Tuning a minibinder against an ESAT-6-like protein from Nocardia

Target sequence: MPAPGHGFSVVPEQVRDVGIYIYGLADTLSGALNSAGEEVAELLNGSWTGDYADEFSEGWTEVHDGGRQIFAALATMAEKLGVTAETFQSVDANNAAALDIPKLNWT

Starting binder sequence: SPKLTVLDFEVSEDIKTIYLELEVGDEIFYATGVRDGNTVTVTVESDDGTETRTMDIDDVAEFFVEVFEEFGDDDIAFVAAVIGRVAEKLWKLN

The predicted pose of the binder on its target:
């Protein structure tokens, strides 16, 4: 039997907590993007048409695609730190706190 | 248009070493950062060569943006910055 603790280790609790944090950020960003997308779809499905509406739609698509890339990266890294959607949902339900982060600025 | 994808992400038991495999288009980047005190030495390897730099922990995200800015894409730069901030947060646990 190989000795425990060499070459294979469990994810330390502090590292897993970072994973929970970044998964939470990804979930909040995804929610904010989805909500904004519904508002954009309502605006564009109404009477607003023409060149300005087309330019706005193109700009929104770029923002949405960028947001998707960011939360895909965060979710992947959280998963590598030992956090899955199932694990996070269990923690989030216990806390009952709603996260509202409409925009993240990174420096 | 190409995007920056995280293919692998590993953290050593002592949290001093962080390893990343990143993909942009068909090119794969292998990044290893090793913390020593308040600095990190980051090595990025790709088909185009190897870049190694020692920096303050707080500058890691900026370095990743610099590495990937050659692709001229704001979304790639944003993802690079996010990845770098995650690494910084992990290194600051100790």
């Amino acid at each position: 039997m190989p000795a425990p603790g060499h070459g294979f280790s469990v994810v330390p609790e502090q590292v897993r907590d970072v994973g929970i944090y970044i998964y939470g950020l990804a979930d909040t960003l995804s929610g904010a993007l989805n909500s904004a997308g519904e508002e954009v779809a309502e605006l564009l499905n109404g009477s607003w048409t023409g060149d300005y509406a087309d330019e706005f739609s193109e700009g929104w698509t770029e923002v949405h695609d960028g947001g998707r890339q960011i939360f895909a990266a965060l979710a992947t890294m959280a998963e590598k730190l030992g956090v899955t959607a199932e694990t996070f949902q269990s923690v989030d339900a216990n806390n009952a706190a709603a996260l509202d982060i409409p925009k993240l600025n990174w420096t | 248009s190409p995007k920056l994808t995280v293919l692998d992400f590993e953290v050593s038991e002592d949290i001093k070493t962080i390893y990343l495999e990143l993909e942009v288009g068909d090119e794969i980047f292998y990044a290893t950062g090793v913390r020593d005190g308040n600095t990190v030495t980051v090595t990025v390897e790709s088909d185009d060569g190897t870049e190694t730099r020692t920096m303050d922990i707080d500058d890691v995200a900026e370095f990743f943006v610099e590495v990937f800015e050659e692709f001229g894409d704001d979304d790639i730069a944003f993802v690079a910055a996010v990845i770098g901030r995650v690494a910084e947060k992990l290194w600051k646990l100790n």

The site centred on two helical stretches of the target, Q14 to I22 and E62 to L81. The binder's second helix lay across both, meeting target V15, V18, I22, I70, L74 and M77, while its first strand ran beside target A73, T76, K80 and L81. All structures and binding effects described here came from computer prediction, not from experiment. Each step changed the parent sequence, meaning the best binder up to that point.

1. The change I83W enlarged a residue of the binder's second helix that rested against target M77. Predicted affinity was essentially unchanged, and the parent sequence was kept. Tryptophan only grazed M77, suggesting that its extra bulk found no useful place there.

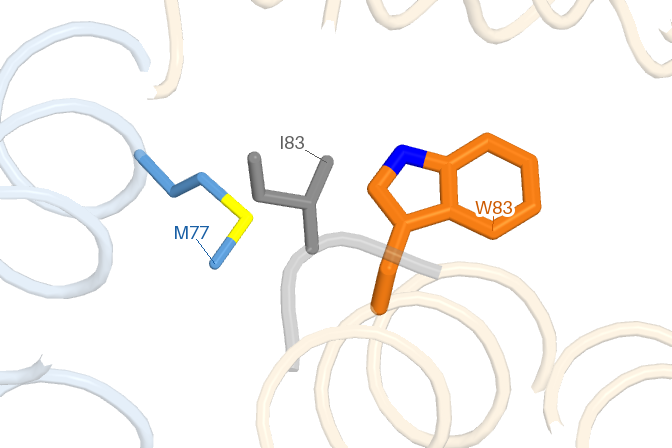
I83W beside target M77, with the old side chain gray, the new one orange and target residues blue. The close-ups each come from a single predicted structure, whose polar contacts are dashed; only those that persist from model to model count as bonds in the text.

2. This step combined L4K, F9I, I83W and R85T. In the binder, loop residue L4 had brushed target Q69, strand residue F9 had lain against target M77, K80 and L81, I83 had met target M77, and R85 had no lasting partner. Predicted affinity fell sharply, and the complex could not be modelled reliably. Since I83W alone was tolerated, the other changes or their combination were probably responsible.

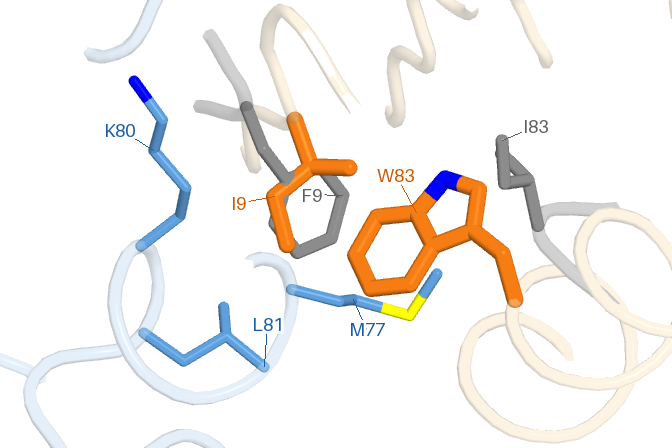
F9I and I83W near target M77, K80 and L81.

3. Next came V6I, F9W, E13L and L90V. Binder V6 had touched target A73 and T76, and F9 the patch around target M77. Binder E13 had skimmed target F8 and P12, while L90 had met target V15, V18 and L81. The variant was a far poorer predicted binder, with no dependable placement. Resizing several nonpolar interface residues together may have spoiled the fit.

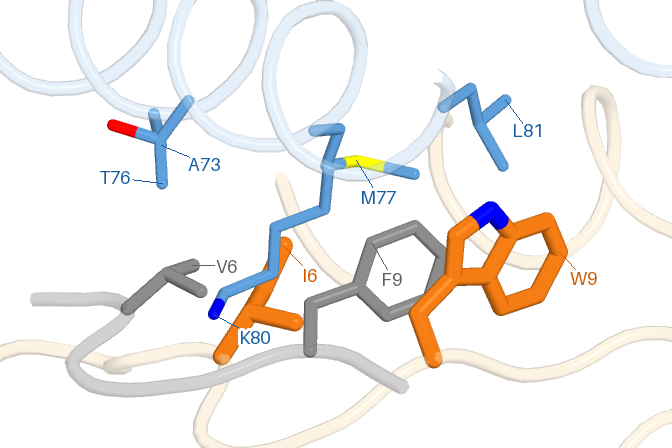
F9W and V6I with target A73, T76, M77, K80 and L81.

4. The changes V79I, R85L, V86G and K89P all fell in the second helix. Binder V79 had contacted target Q69 and I70, V86 target I22 and M77, and K89 target V18 and Y21; R85 had been free. This design underperformed badly in silico, leaving its position uncertain. Glycine and proline both tend to destabilize helices, a plausible but unisolated cause.

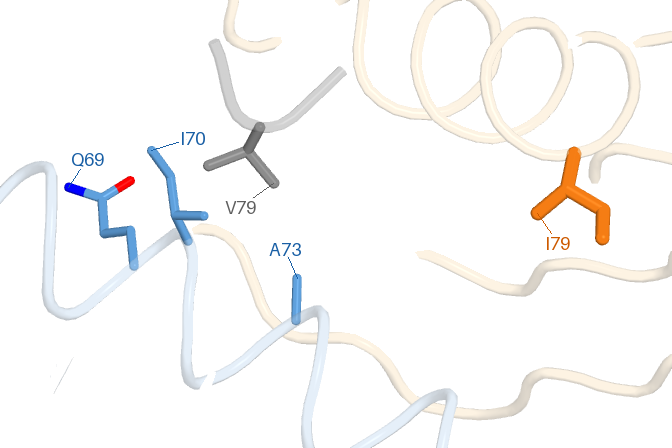
V79I near target Q69, I70 and A73.

5. The set V6L, F9W, E13N and L90I revisited the binder positions of step 3, which faced target A73 and T76, the M77 patch, the F8 loop and the V15 patch, respectively. Predicted affinity dropped steeply, and no trustworthy complex emerged. F9W was common to both steps, making it a suspect, although it was never tested alone.

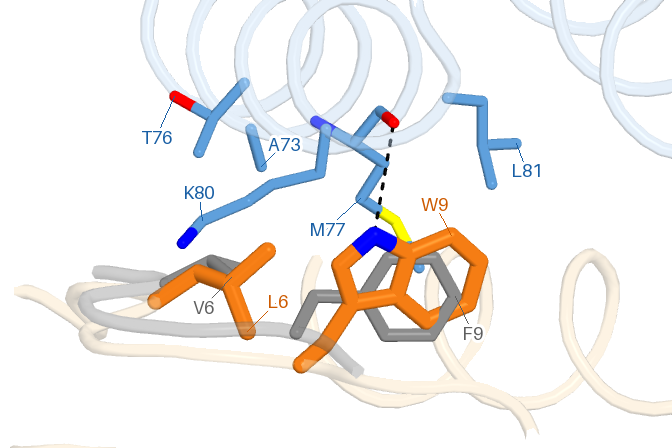
F9W and V6L with target A73, T76, M77, K80 and L81.

6. Here the changes were D8A, A61V, V86I and L93F. Binder D8 had formed a salt bridge with target K80, and A61, in the first helix, had no regular target contact. Binder V86 had met target I22 and M77, and L93 target Q14, V15 and V18. The result was a much poorer predicted binder that could not be placed with confidence. Losing the charge pair or crowding the helix face could each have contributed.

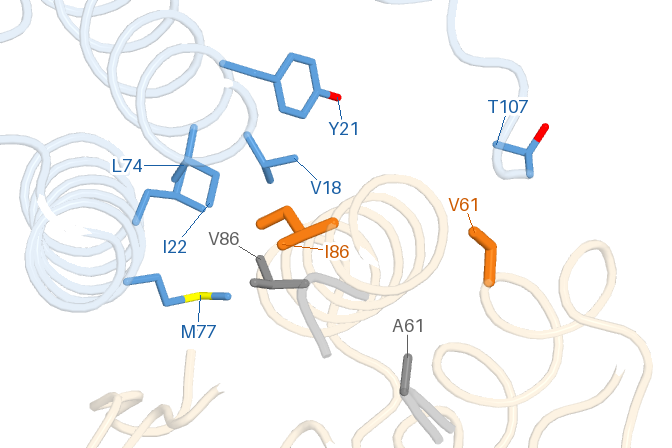
V86I and A61V, with target residues including I22 and M77.

7. The single change K89P replaced a helix lysine that lay along target V18 and Y21. Predicted affinity fell. The binder shifted, and proline kept only a glancing contact with Y21. Proline lacks both lysine's long aliphatic stem and the backbone NH that supports a helix, so either loss could explain the decline.

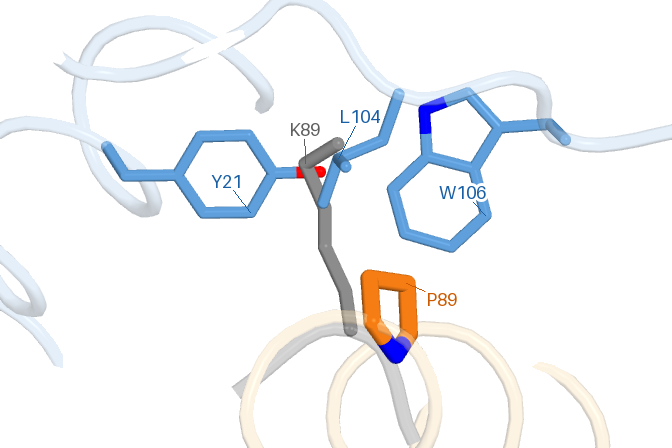
K89P near target Y21, L104 and W106.

8. The change R85E reversed the charge of a second-helix residue with no consistent target contact. The variant outperformed the parent sequence in silico and replaced it. Glutamate lay against target Y21 and hydrogen-bonded to it, while binder Y19 gained contact with target P4, and binder V82 with target L25. A carboxylate is a good acceptor for a tyrosine hydroxyl, which probably helped.

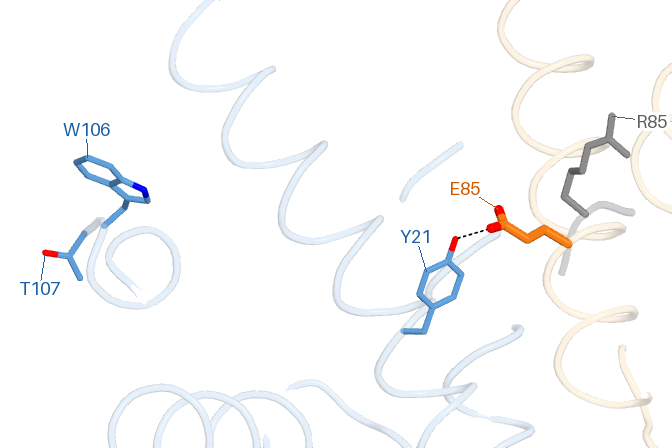
R85E near target Y21, W106 and T107.

9. With E85 in place, S1G, K3R, Y19A and E21R were introduced. Binder S1 and E21 had no stable target partners, K3 had lightly touched target Q69, and Y19, on the second strand, had rested on target A3 and P4. This was a poorer predicted binder. Binder R3 engaged Q69 more fully, but A19 no longer held the target's N-terminal segment, and losing the aromatic ring may have outweighed that gain.

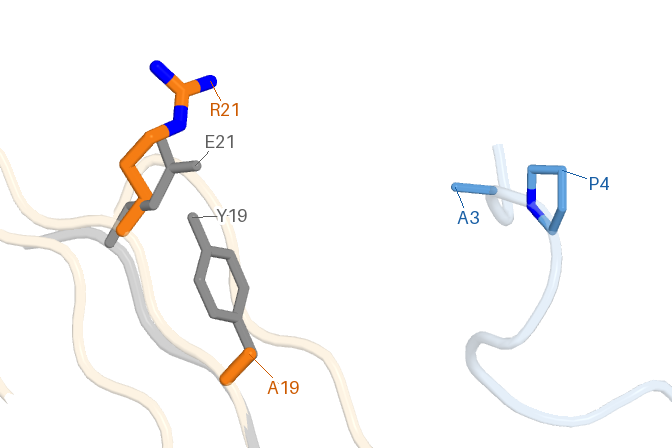
Y19A and E21R with target A3 and P4.

10. This step joined L4Q, S12L, D75W and F78W. Binder L4 had made a backbone hydrogen bond to target Q69, and S12 had grazed target G7 and F8. In the second helix, D75 had touched target G66 and I70, and F78 target I70. Predicted affinity declined. Yet binder Q4 added a hydrogen bond to Q69, L12 met target H6, W75 reached target V63, and W78 still met I70. Losses elsewhere, including a salt bridge from binder E10 to target K80, may have cancelled these additions.

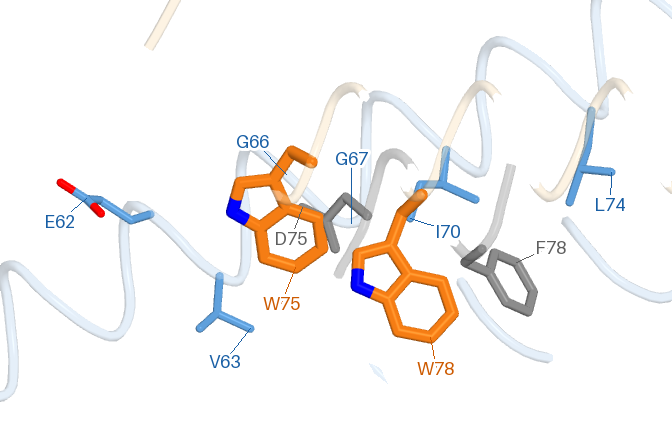
D75W and F78W near target E62, V63, G66 and I70.

11. The change I76V trimmed a second-helix residue that made no persistent contact with the target. The design underperformed in silico. Valine also stayed clear of the target, but the binder moved, losing the E10 salt bridge and the contacts of its V11 and I15 with target F8. The effect was presumably indirect, perhaps through the binder's own packing.

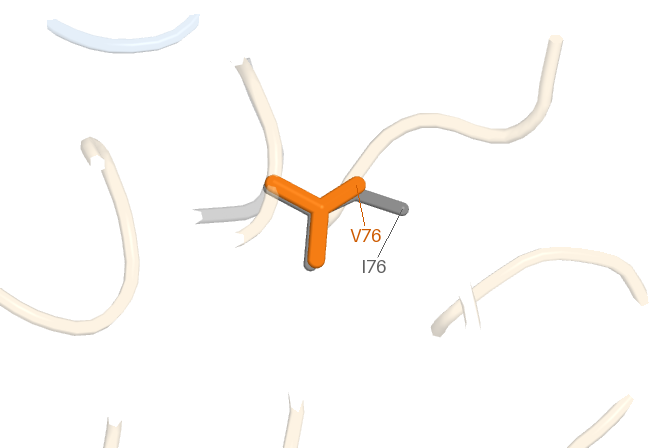
I76V, with no target residue near enough to be drawn.

12. The changes L4N, V6I, L90M and L93Y were made together. Binder L4 had bonded through the backbone to target Q69, and V6 had met target A73, T76 and M77. Binder L90 had contacted target V15, V18 and L81, and L93 target Q14 and V15. Predicted affinity fell a long way, and no reliable arrangement was found. As in steps 3 and 5, positions 6 and 90 had both been altered, but no single cause could be identified.

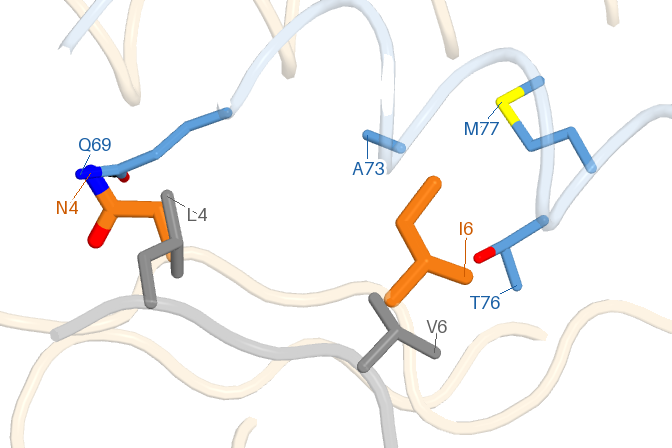
V6I and L4N near target Q69, A73, T76 and M77.

13. The change L4M altered only the binder loop residue that formed the backbone hydrogen bond with target Q69. It gave a poorer predicted binder. The bond survived, but the binder shifted and lost contacts with target F8 and A3. The local contacts did not explain why.

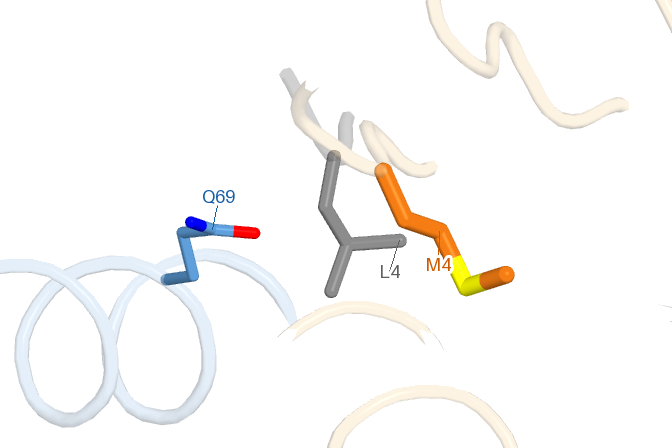
L4M beside target Q69.

14. The change L90I was made alone, at the helix leucine that met target V15, V18 and L81. Predicted affinity went down. Of those partners isoleucine kept only V18, and the repositioned binder lost its L4 hydrogen bond and E10 salt bridge. Isoleucine branches closer to the backbone and apparently reached less of the patch in this setting.

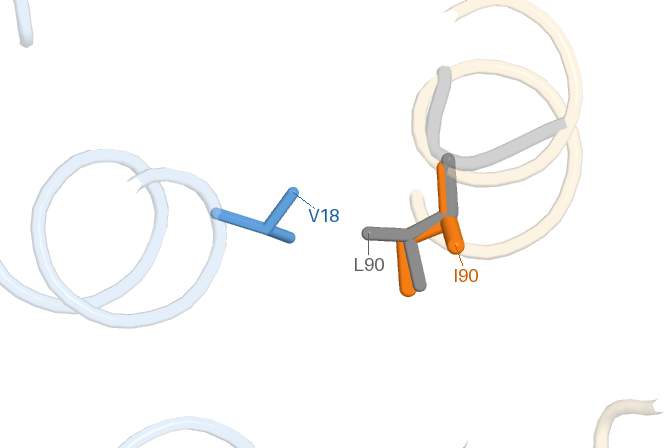
L90I beside target V18.

15. This step combined D75N, F78R, V79T and L90I in the second helix. Binder D75 had touched target G66 and I70, F78 and V79 had both met target I70, and L90 had met target V15, V18 and L81. Predicted affinity rose, and the variant became the parent sequence. In a shifted complex, binder N75 hydrogen-bonded to the backbone of target E62, T79 met target Q69 and I70, R78 only brushed I70, and I90 touched target V15 and V18. The E10 salt bridge was lost. Asparagine can donate a hydrogen bond where aspartate cannot, and it removes a negative charge near acidic target E62 and D65. That may have helped, but no change could be credited individually. L90I, unfavorable alone, was evidently tolerated in this company.

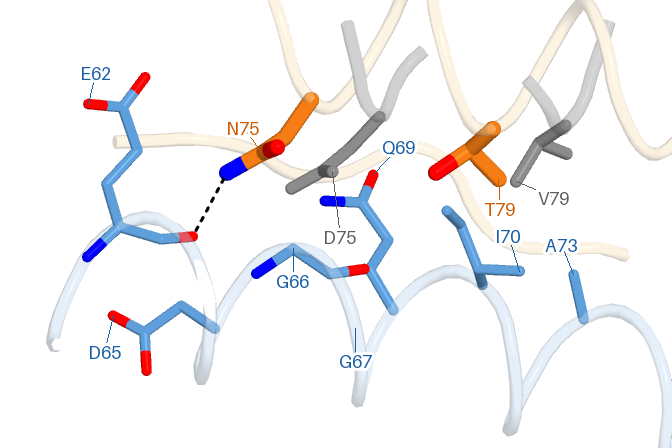
D75N and V79T near target E62, D65, G66, Q69 and I70.

16. The change T79I replaced the binder threonine lying against target Q69 and I70. The variant underperformed in silico and was not kept. Isoleucine retained both partners, but the hydrogen bonds from binder N75 and L4 disappeared, as did the contact of binder I83 with target A73. The larger side chain may have held the neighboring surfaces apart.

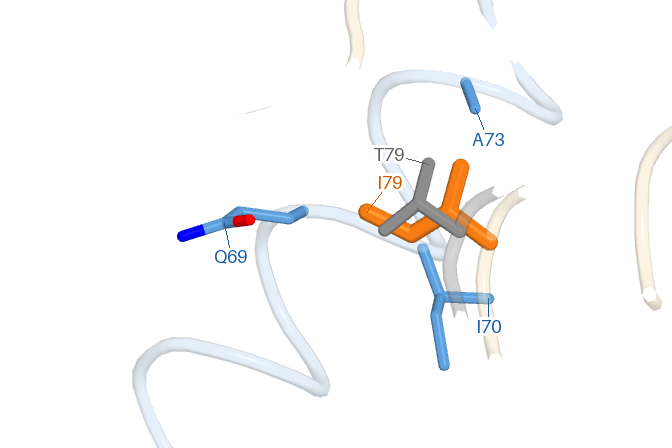
T79I near target Q69, I70 and A73.

The best design was that of step 15, carrying D75N, F78R, V79T, R85E and L90I. It was a far better predicted binder than the starting sequence, and its interface was modelled with confidence.

Final binder sequence: SPKLTVLDFEVSEDIKTIYLELEVGDEIFYATGVRDGNTVTVTVESDDGTETRTMDIDDVAEFFVEVFEEFGDDNIARTAAVIGEVAEKIWKLN

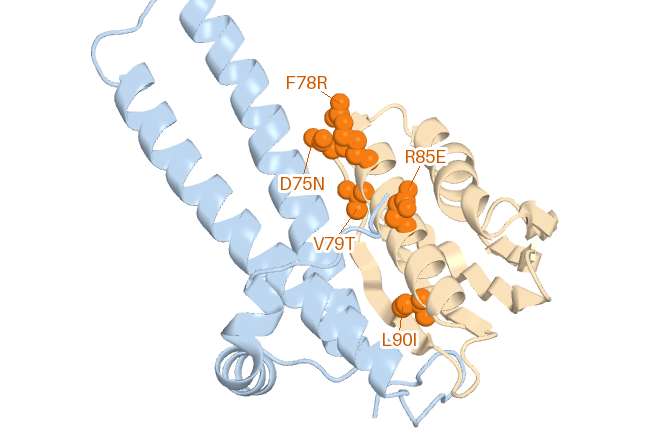
The final complex, with the target pale blue, the binder pale orange and the changed side chains as orange spheres.

The predictions favored a nonpolar helix face, with binder V82, I83, V86, I90 and L93 covering target V15, V18, I22, I70, L74 and M77. Beside it, binder V6 and aromatic F9 covered the surface from target A73 to L81, though neither was varied alone. Binder D8 and E10 hydrogen-bonded to the backbone of the target's N-terminal loop, where binder Y19 also rested.

Around this core, the predictions favored polar side chains: a hydrogen-bond donor at binder position 75 near target E62, small threonine over isoleucine at 79, glutamate at 85 and long-stemmed lysine at 89. In the final complex, the last two both lay against target W106, and E85 no longer showed its bond to target Y21. Proline at 89, valine at 76 and methionine at 4 were each disfavored, extra bulk at 83 brought no predicted gain, and changing several nonpolar contact residues across the interface at once was best avoided.